# Design review of a minibinder against a DUF3846 domain-containing protein

The target was a DUF3846 domain-containing protein from Bacillota.

Target sequence, possibly one domain of the protein: MKVVYVEPNKVAEIRNIDSGLKSMQKVVGGYIEAIYPFSDPVAIICNEEGKINSLELNRGLADDNGDLYEIIAGSFFICLARPDSEDFEGLTDELASKYLEIFKYPEVFMMENRKLVSLKWGKN

Starting binder sequence: MSPRQPPRVSLRDEDGRARIVARDRDGNPYPVTTPDDLERLRRAVEAEEGELLVRMVLRLLRAFRR

Backbone model:
Amino acid sequence: MKVVYVEPNKVAEIRNIDSGLKSMQKVVGGYIEAIYPFSDPVAIICNEEGKINSLELNRGLADDNGDLYEIIAGSFFICLARPDSEDFEGLTDELASKYLEIFKYPEVFMMENRKLVSLKWGKN
Amino acid sequence: MSPRQPPRVSLRDEDGRARIVARDRDGNPYPVTTPDDLERLRRAVEAEEGELLVRMVLRLLRAFRR
């Protein structure tokens, strides 16, 4: 299935992976967690223990005001999760392009005016 | 704007069995071991969120069987 794959400190990329649990665990490096933070029919698949095991901070999730409410630690990917499907599926070209751009550049996290913020880096 | 969390489900494969925990937008945990646990989850959460979480659990179970 076609996914957007995101590593800490790297530009996001498109990959094709198998949809079985063992394949997903290999990609994230441990036990998996599925998160549904978007209105699009997509899921983030990440490492359930990423923060507990002190994996590198990867990308932030922000609300409509641009305020961070979540930081994903470790490698993750984005796949299709249609409401009427019992399977994770490959992204459409439109959704792959959208989420590749959303997560394209690596981020660093810092406190600015007592608020957690992220800065993108690695743009060419 | 409300500081609610996105819905999430985790799966651990232990001794050939799937151990699943769903979490609603308020962070409440719902362990899923049996079919009755799925029905309990559906009843304990708002209808739309409950259907989403049940679907998430079913997708993870399908991935586990592969």
């Amino acid at each position: 299935m076609k996914v957007v794959y995101v590593e800490p400190n790297k530009v996001a990329e498109i990959r094709n992976i198998d949809s079985g649990l063992k394949s997903m665990q290999k990609v994230v490096g441990g036990y998996i967690e599925a998160i549904y933070p978007f209105s699009d029919p997509v899921a983030i698949i990440c490492n359930e223990e990423g923060k507990i095991n002190s994996l590198e901070l990867n990308r932030g999730l922000a609300d409509d005001n641009g305020d961070l409410y979540e930081i994903i630690a470790g490698s993750f990917f984005i796949c299709l999760a249609r409401p009427d499907s019992e399977d994770f599926e490959g992204l459409t070209d439109e959704l792959a392009s959208k989420y590749l751009e959303i997560f394209k550049y690596p981020e660093v996290f810092m406190m600015e005016n007592r608020k957690l913020v992220s800065l993108k880096w690695g743009k060419n | 704007m409300s500081p609610r969390q996105p819905p999430r489900v985790s799966l651990r494969d232990e001794d050939g069995r799937a151990r699943i925990v769903a979490r609603d937008r308020d962070g409440n945990p719902y362990p899923v071991t049996t079919p009755d646990d799925l029905e309990r989850l559906r009843r304990a959460v708002e209808a739309e969120e409950g259907e989403l979480l049940v679907r998430m659990v079913l997708r993870l179970l399908r991935a586990f069987r592969r």

All structures and outcomes here were computed, and none was confirmed by experiment.

Step 1. For this binder, R8M was predicted to hinder binding severely relative to the starting design, which served as the reference. Binder Arg8, on the first strand, had lain against target Glu33 and Ile35 and formed salt bridges with Glu33 and Glu70. Methionine offered a long side chain without charge, and the variant could not be placed reliably, suggesting that this acidic patch needed a positive partner.

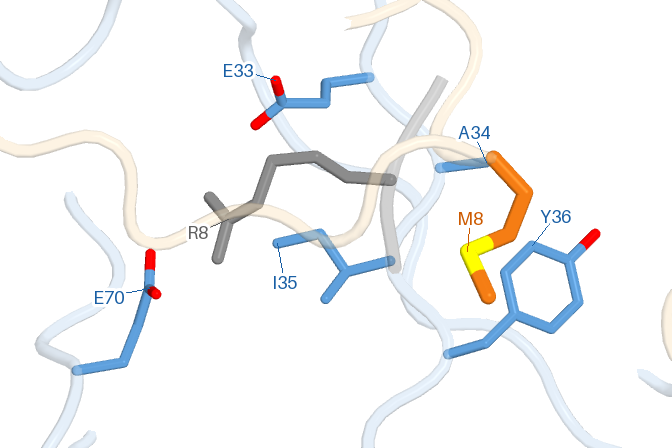
R8M overlaid on the reference pose near target Glu33, Ile35 and Glu70, with the old side chain gray, the new one orange and target residues blue. Here and below, any dashes link polar atoms that lie close in one sampled model; the description keeps to bonds found in a majority of the models.

Step 2. With L11R introduced, the binder's predicted affinity fell sharply. Binder Leu11 had rested against target Leu21 while its backbone hydrogen-bonded to that of target Ile32. No dependable complex emerged, plausibly because a charged group was costly to bury at a hydrophobic contact beside the paired strands.

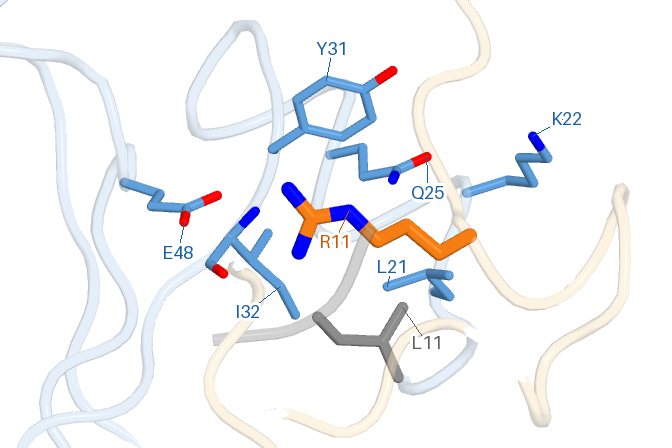
L11R overlaid on the reference pose near target Leu21, Lys22 and Ile32.

Step 3. The variant with Q5N and R12G was expected to bind far less avidly than the reference. Binder Gln5, in a loop, had no lasting target contact, whereas Arg12 had met target Tyr31 and formed salt bridges with Glu48 and Glu49. The variant's placement was uncertain. Glycine, which removed that side chain and tends to weaken strands, was the likelier cause, though neither replacement was tested alone.

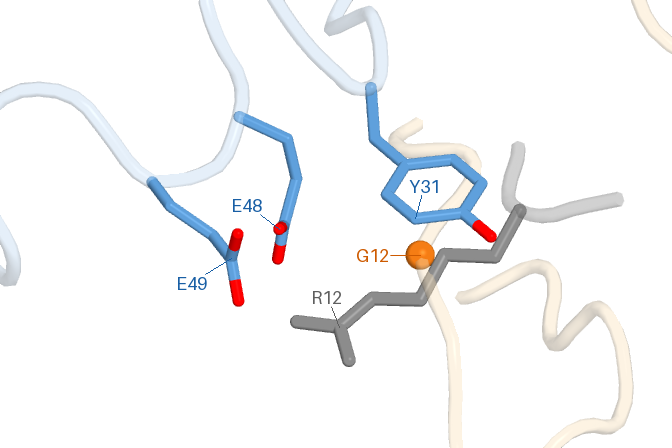
R12G beside target Tyr31, Glu48 and Glu49.

Step 4. When D13E, L60E and R66Y were introduced, the computed verdict for binding was severe impairment. Binder Asp13 had engaged target Leu21, Lys22 and Gln25, binder Leu60 had covered target Ile32 and Phe88, and binder Arg66 had paired with target Asp87. No convincing arrangement remained. A carboxylate facing hydrophobic residues made Glu60 a suspect, but the effects could not be separated.

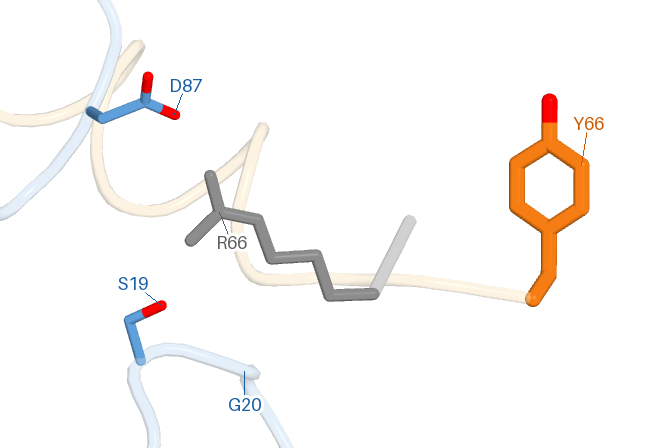
R66Y overlaid on the reference pose near target Ser19, Gly20 and Asp87.

Step 5. In predicted binding, R8Y, S10D and L11M made the binder far inferior to the reference. Binder Ser10 had touched target Glu33 and hydrogen-bonded to Glu48, so aspartate may have been repelled. The same strand also lost the charge of Arg8 and the branched shape of Leu11. Without a reliable complex, their shares of the damage stayed unknown.

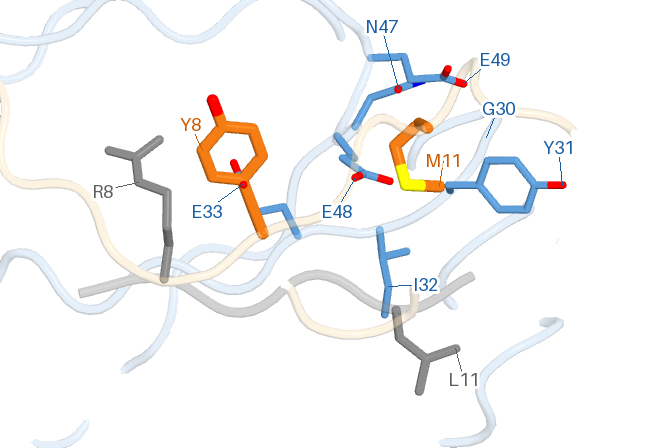
R8Y and L11M overlaid on the reference pose near target Ile32, Glu33 and Glu48.

Step 6. For this binder, L60M and A63L were predicted to help binding greatly, and the variant became the reference. Both sat on the second helix. Binder Ala63 had offered only a backbone hydrogen bond to target Leu21, whereas Leu63 nestled among target Gly20, Leu21, Met24 and Phe88. Binder Met60 kept contact with target Ile32 and exchanged Phe88 for Ala34, while binder Phe64 drew back from target Leu21. Fuller coverage of this hydrophobic patch probably explained the gain, which belonged to the pair jointly.

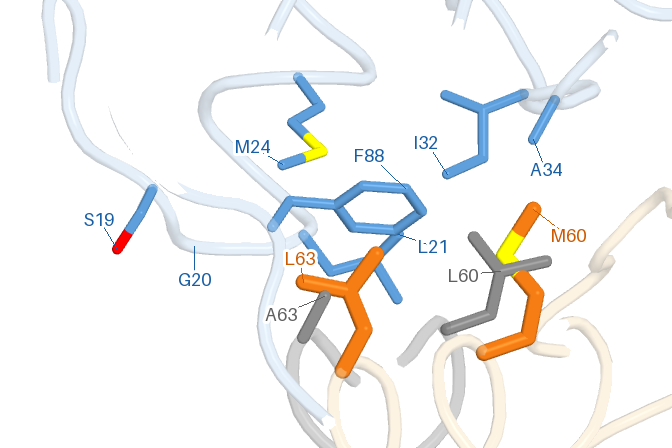
A63L and L60M among target Leu21, Met24, Ile32, Ala34 and Phe88.

Step 7. With D13M introduced, modelled affinity held steady, and the reference was kept. Binder Asp13 had touched target Leu21 and hydrogen-bonded to Gln25, while Met13 made a backbone hydrogen bond to target Tyr31. Binder Met60 also reached target Glu33, and binder Ser10 lost its hydrogen bond to target Glu48. These changes apparently balanced or mattered little.

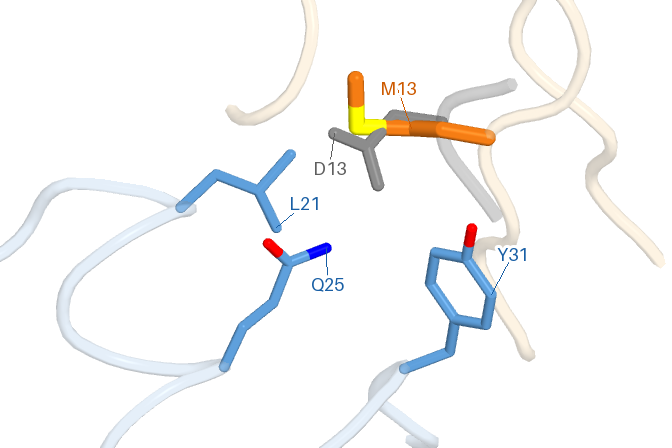
D13M beside target Leu21, Gln25 and Tyr31.

Step 8. The variant with M60A, L63N and R66W was expected to bind much less avidly than the reference. Alanine shortened the binder side chain facing target Ile32 and Ala34, asparagine brought a polar amide to the hydrophobic patch, and tryptophan could not keep the salt bridge to target Asp87. The binder found no settled position, consistent with lost hydrophobic packing, although no replacement was isolated.

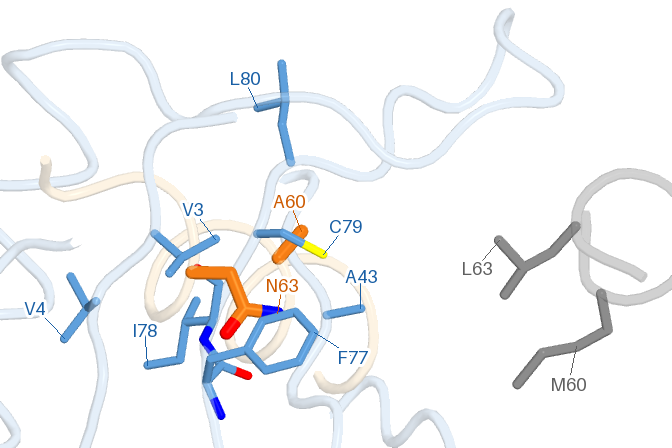
L63N and M60A overlaid on the reference pose, with target Val3, Val4, Phe77 and Leu80 drawn.

Step 9. When V9R was introduced, the computed verdict was a large impairment of binding. Binder Val9 had paired through its backbone with target Ala34, and the variant gave no trustworthy complex. Arginine could in principle make the same bond, so that contact did not explain the result. Valine's compact shape and preference for strands may have mattered.

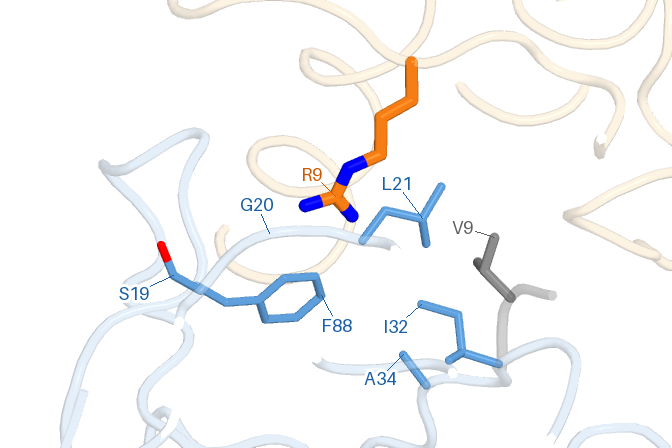
V9R overlaid on the reference pose near target Ile32, Ala34 and Phe88.

Step 10. In modelled binding, R8T made the binder inferior to the reference. Binder Thr8 still lay against target Glu33 and Ile35, but the salt bridges to Glu33 and Glu70 were gone. Because the packing survived, this step gave the clearest indication that the charge itself contributed.

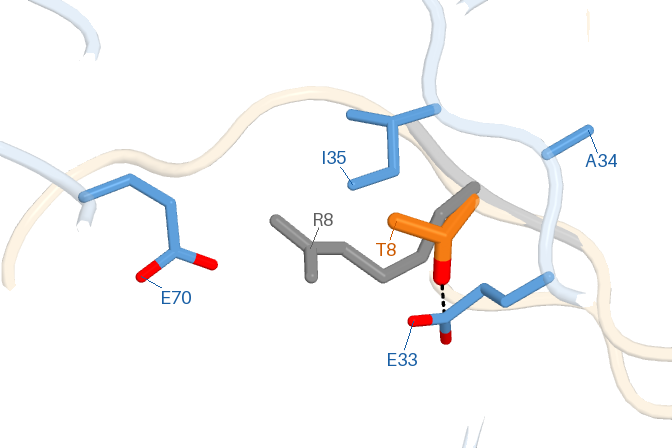
R8T beside target Glu33, Ile35 and Glu70.

Step 11. Together, R8I, R55Y and R66H were predicted to hinder binding markedly. The binder gave up Arg8 at the target's glutamates, Arg55 at the backbone of target Pro83, and Arg66 at target Ser19 and Asp87. Its position became uncertain, perhaps because so much positive charge was withdrawn from an acidic surface.

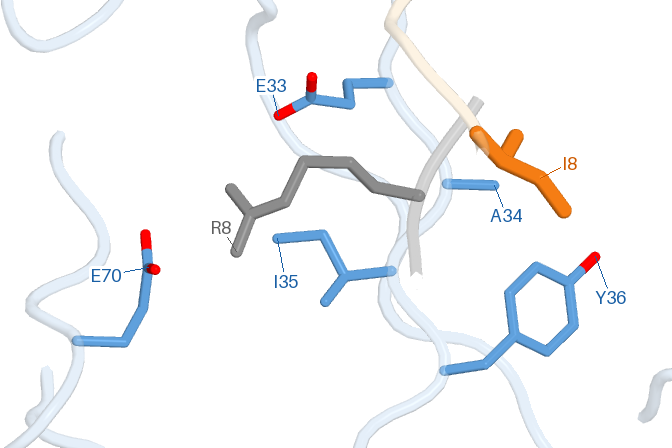
R8I overlaid on the reference pose near target Glu33, Ile35 and Glu70.

Step 12. With P6W, L11V and R62Y introduced, computed affinity fell steeply. Binder Pro6 had fitted against target Ile35, Pro37 and Tyr69, and binder Arg62 had formed a salt bridge with target Asp87. No clear binding mode emerged. Tryptophan's bulk, valine's shorter reach toward target Leu21 and the lost charge were all possible causes.

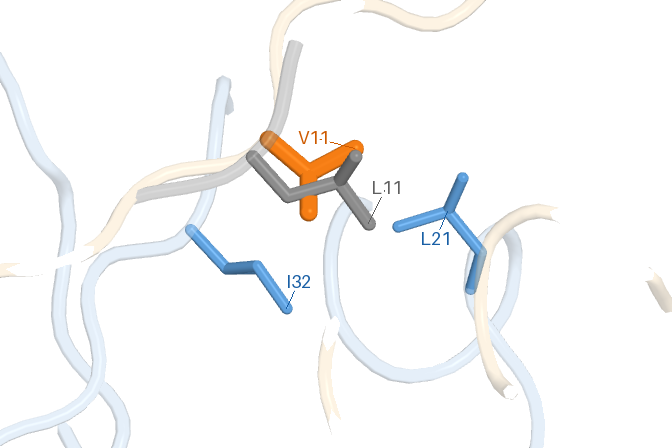
L11V beside target Leu21 and Ile32.

Step 13. The variant with R59M, L63F and F64Y was expected to bind far less avidly than the reference. Binder Arg59 had hydrogen-bonded to target Tyr36 and the backbones of Arg82 and Ser85, whereas Met59 merely leaned on target Asp87 and Phe88. Binder Phe63 kept leucine's partners, and Tyr64 settled against target Leu21. Among other shifts, binder Arg55 lost its bond to target Pro83. The vanished hydrogen bonds were the most plausible explanation, though R59M was not tested alone.

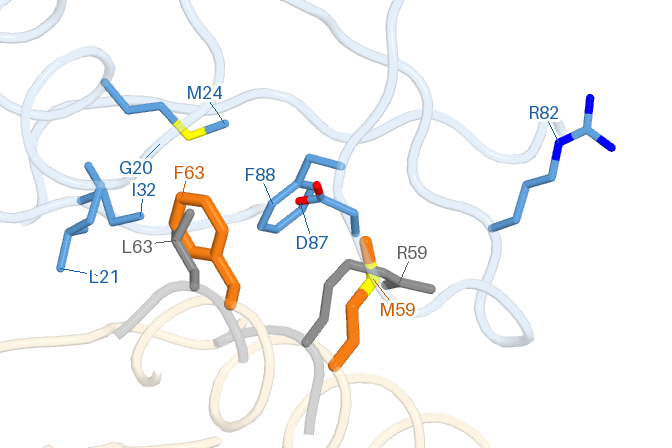
R59M and L63F among target Leu21, Met24, Arg82, Asp87 and Phe88.

Step 14. When R12K, L63F and R66M were introduced, the predicted verdict for binding was severe impairment. Binder Lys12 kept the charge but lacked arginine's flat guanidinium group, which may have suited target Tyr31, Glu48 and Glu49. Binder Met66 could not form a salt bridge with target Asp87, and Phe63 recurred from step 13, so a poor aromatic fit also remained possible. The complex was too uncertain to distinguish these causes.

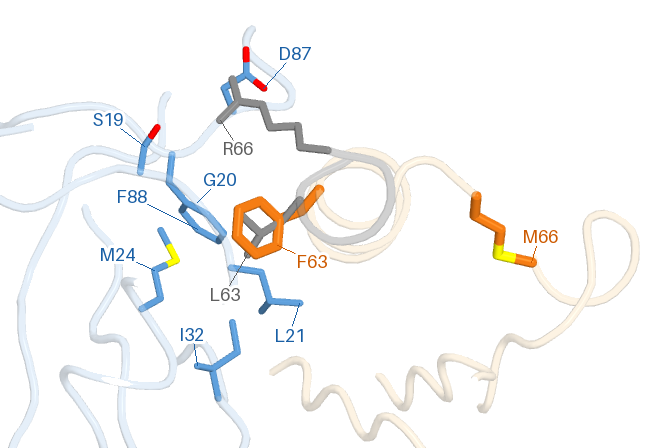
L63F and R66M near target Ser19, Leu21, Met24, Asp87 and Phe88.

Step 15. In predicted binding, P6A left the binder on par with the reference and was not carried forward. Binder Ala6 still touched target Pro37 but lost proline's contacts with target Ile35 and Tyr69, which suggested that this loop packing added little.

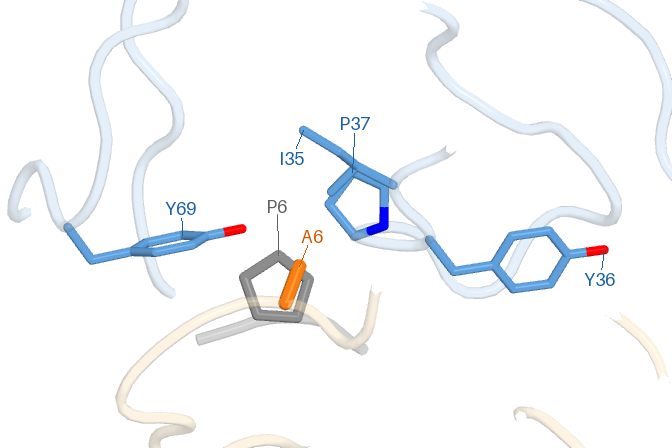
P6A beside target Ile35, Pro37 and Tyr69.

Step 16. For this binder, R55M was predicted to help binding, and the variant became the reference. On the second helix, binder Arg55 had touched target Pro83 and hydrogen-bonded to its backbone. Met55 instead lay against target Glu86, as binder Leu58 now did, and binder Pro7 gained packing with target Tyr36. The added packing apparently outweighed a hydrogen bond that water could also supply.

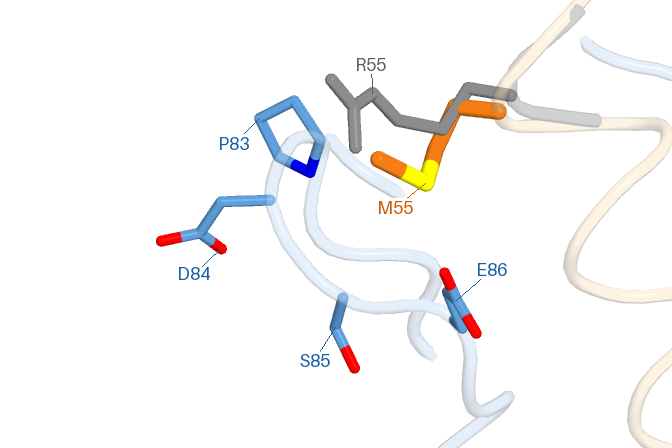
R55M beside target Pro83, Asp84, Ser85 and Glu86.

Step 17. With L52I, M56G and R66Q introduced, predicted affinity rose, and all three entered the reference. Binder Leu52 had made no consistent contact, but Ile52 met target Tyr36, from which binder position 56 largely withdrew. Binder Pro7 also lost its packing there. Binder Arg66 had by then only grazed the target, as did Gln66. Removing methionine may have made room for isoleucine against the ring, but no replacement could be credited individually.

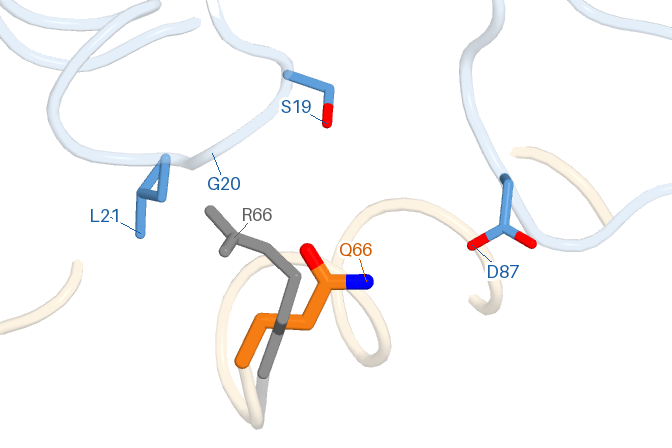
R66Q near target Ser19, Gly20 and Asp87.

Step 18. The variant with R8D, L11F and D13K was expected to bind much less avidly than the reference. In the reference arrangement, binder Asp8 would have faced target Glu33 and Glu70, and binder Lys13 target Lys22, turning salt bridges into like-charge pairs. Binder Phe11 added bulk near target Leu21. Repulsion, crowding or both could explain why no credible complex formed.

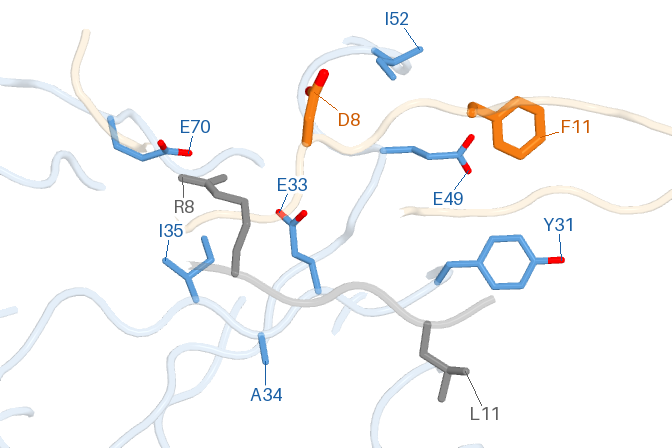
L11F and R8D overlaid on the reference pose near target Tyr31, Glu33, Ile35 and Glu70.

Step 19. When D13I and R62A were introduced, the computed verdict for binding was essentially no change, and the reference stood. Binder Ile13 traded contacts with target Leu21, Lys22 and Gln25 for a backbone hydrogen bond to target Tyr31, which binder Glu14 released. Binder Ala62 lost arginine's salt bridges to target Glu86 and Asp87, while binder Arg12 gained packing with target Glu49. The lost salt bridges therefore seemed dispensable or compensated.

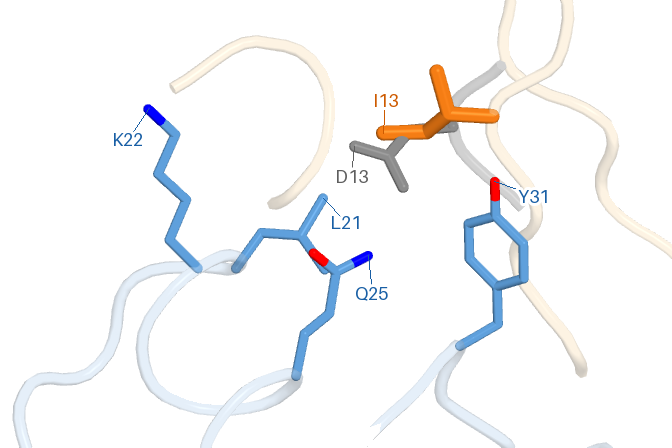
D13I beside target Leu21, Lys22, Gln25 and Tyr31.

The best design came from step 17 and carried L52I, R55M, M56G, L60M, A63L and R66Q. It was predicted to bind far better than the starting design, with a confidently modelled interface.

Final binder sequence: MSPRQPPRVSLRDEDGRARIVARDRDGNPYPVTTPDDLERLRRAVEAEEGEILVMGVLRMLRLFRQ

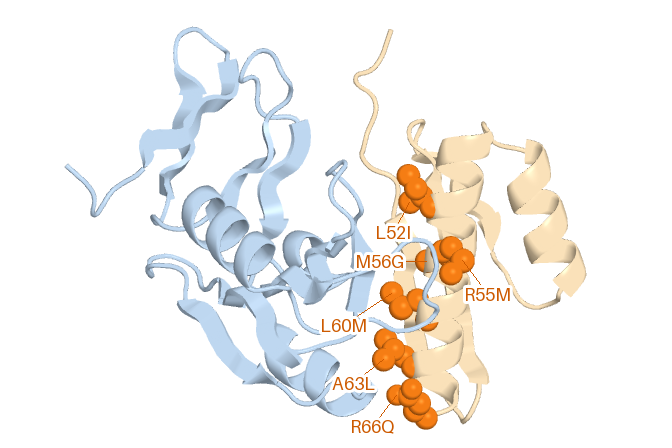
The final complex, with the target pale blue, the binder pale orange and side chains that differ from the start as orange spheres.

The predictions favored a binder that paired its backbone at Pro7, Val9 and Leu11 with target Tyr36, Ala34 and Ile32. Along that stretch, single replacements supported a positive Arg8 for target Glu33 and Glu70, and nonpolar Val9 and Leu11 over arginine. Combined replacements suggested keeping binder Arg12 for target Glu48 and Glu49.

On the binder's helix, the predictions favored aliphatic Met60 and Leu63 over the patch around target Leu21, Met24, Ile32 and Phe88, along with Met55 against target Glu86 and Ile52, accompanied by Gly56, against target Tyr36. They also favored binder Arg59 as a hydrogen-bond donor to target Tyr36 and the loop backbone. Of these, only Met55 was tested alone.

Binder positions 6, 13 and 62 tolerated some changes, and Gln66 made little contact. The predictions argued against neutralizing binder position 8 or placing arginine at 9 or 11. Less directly, they argued against acidic residues at 8 or 10, small or polar residues at 60 and 63, phenylalanine at 63, and removal of Arg12 or Arg59.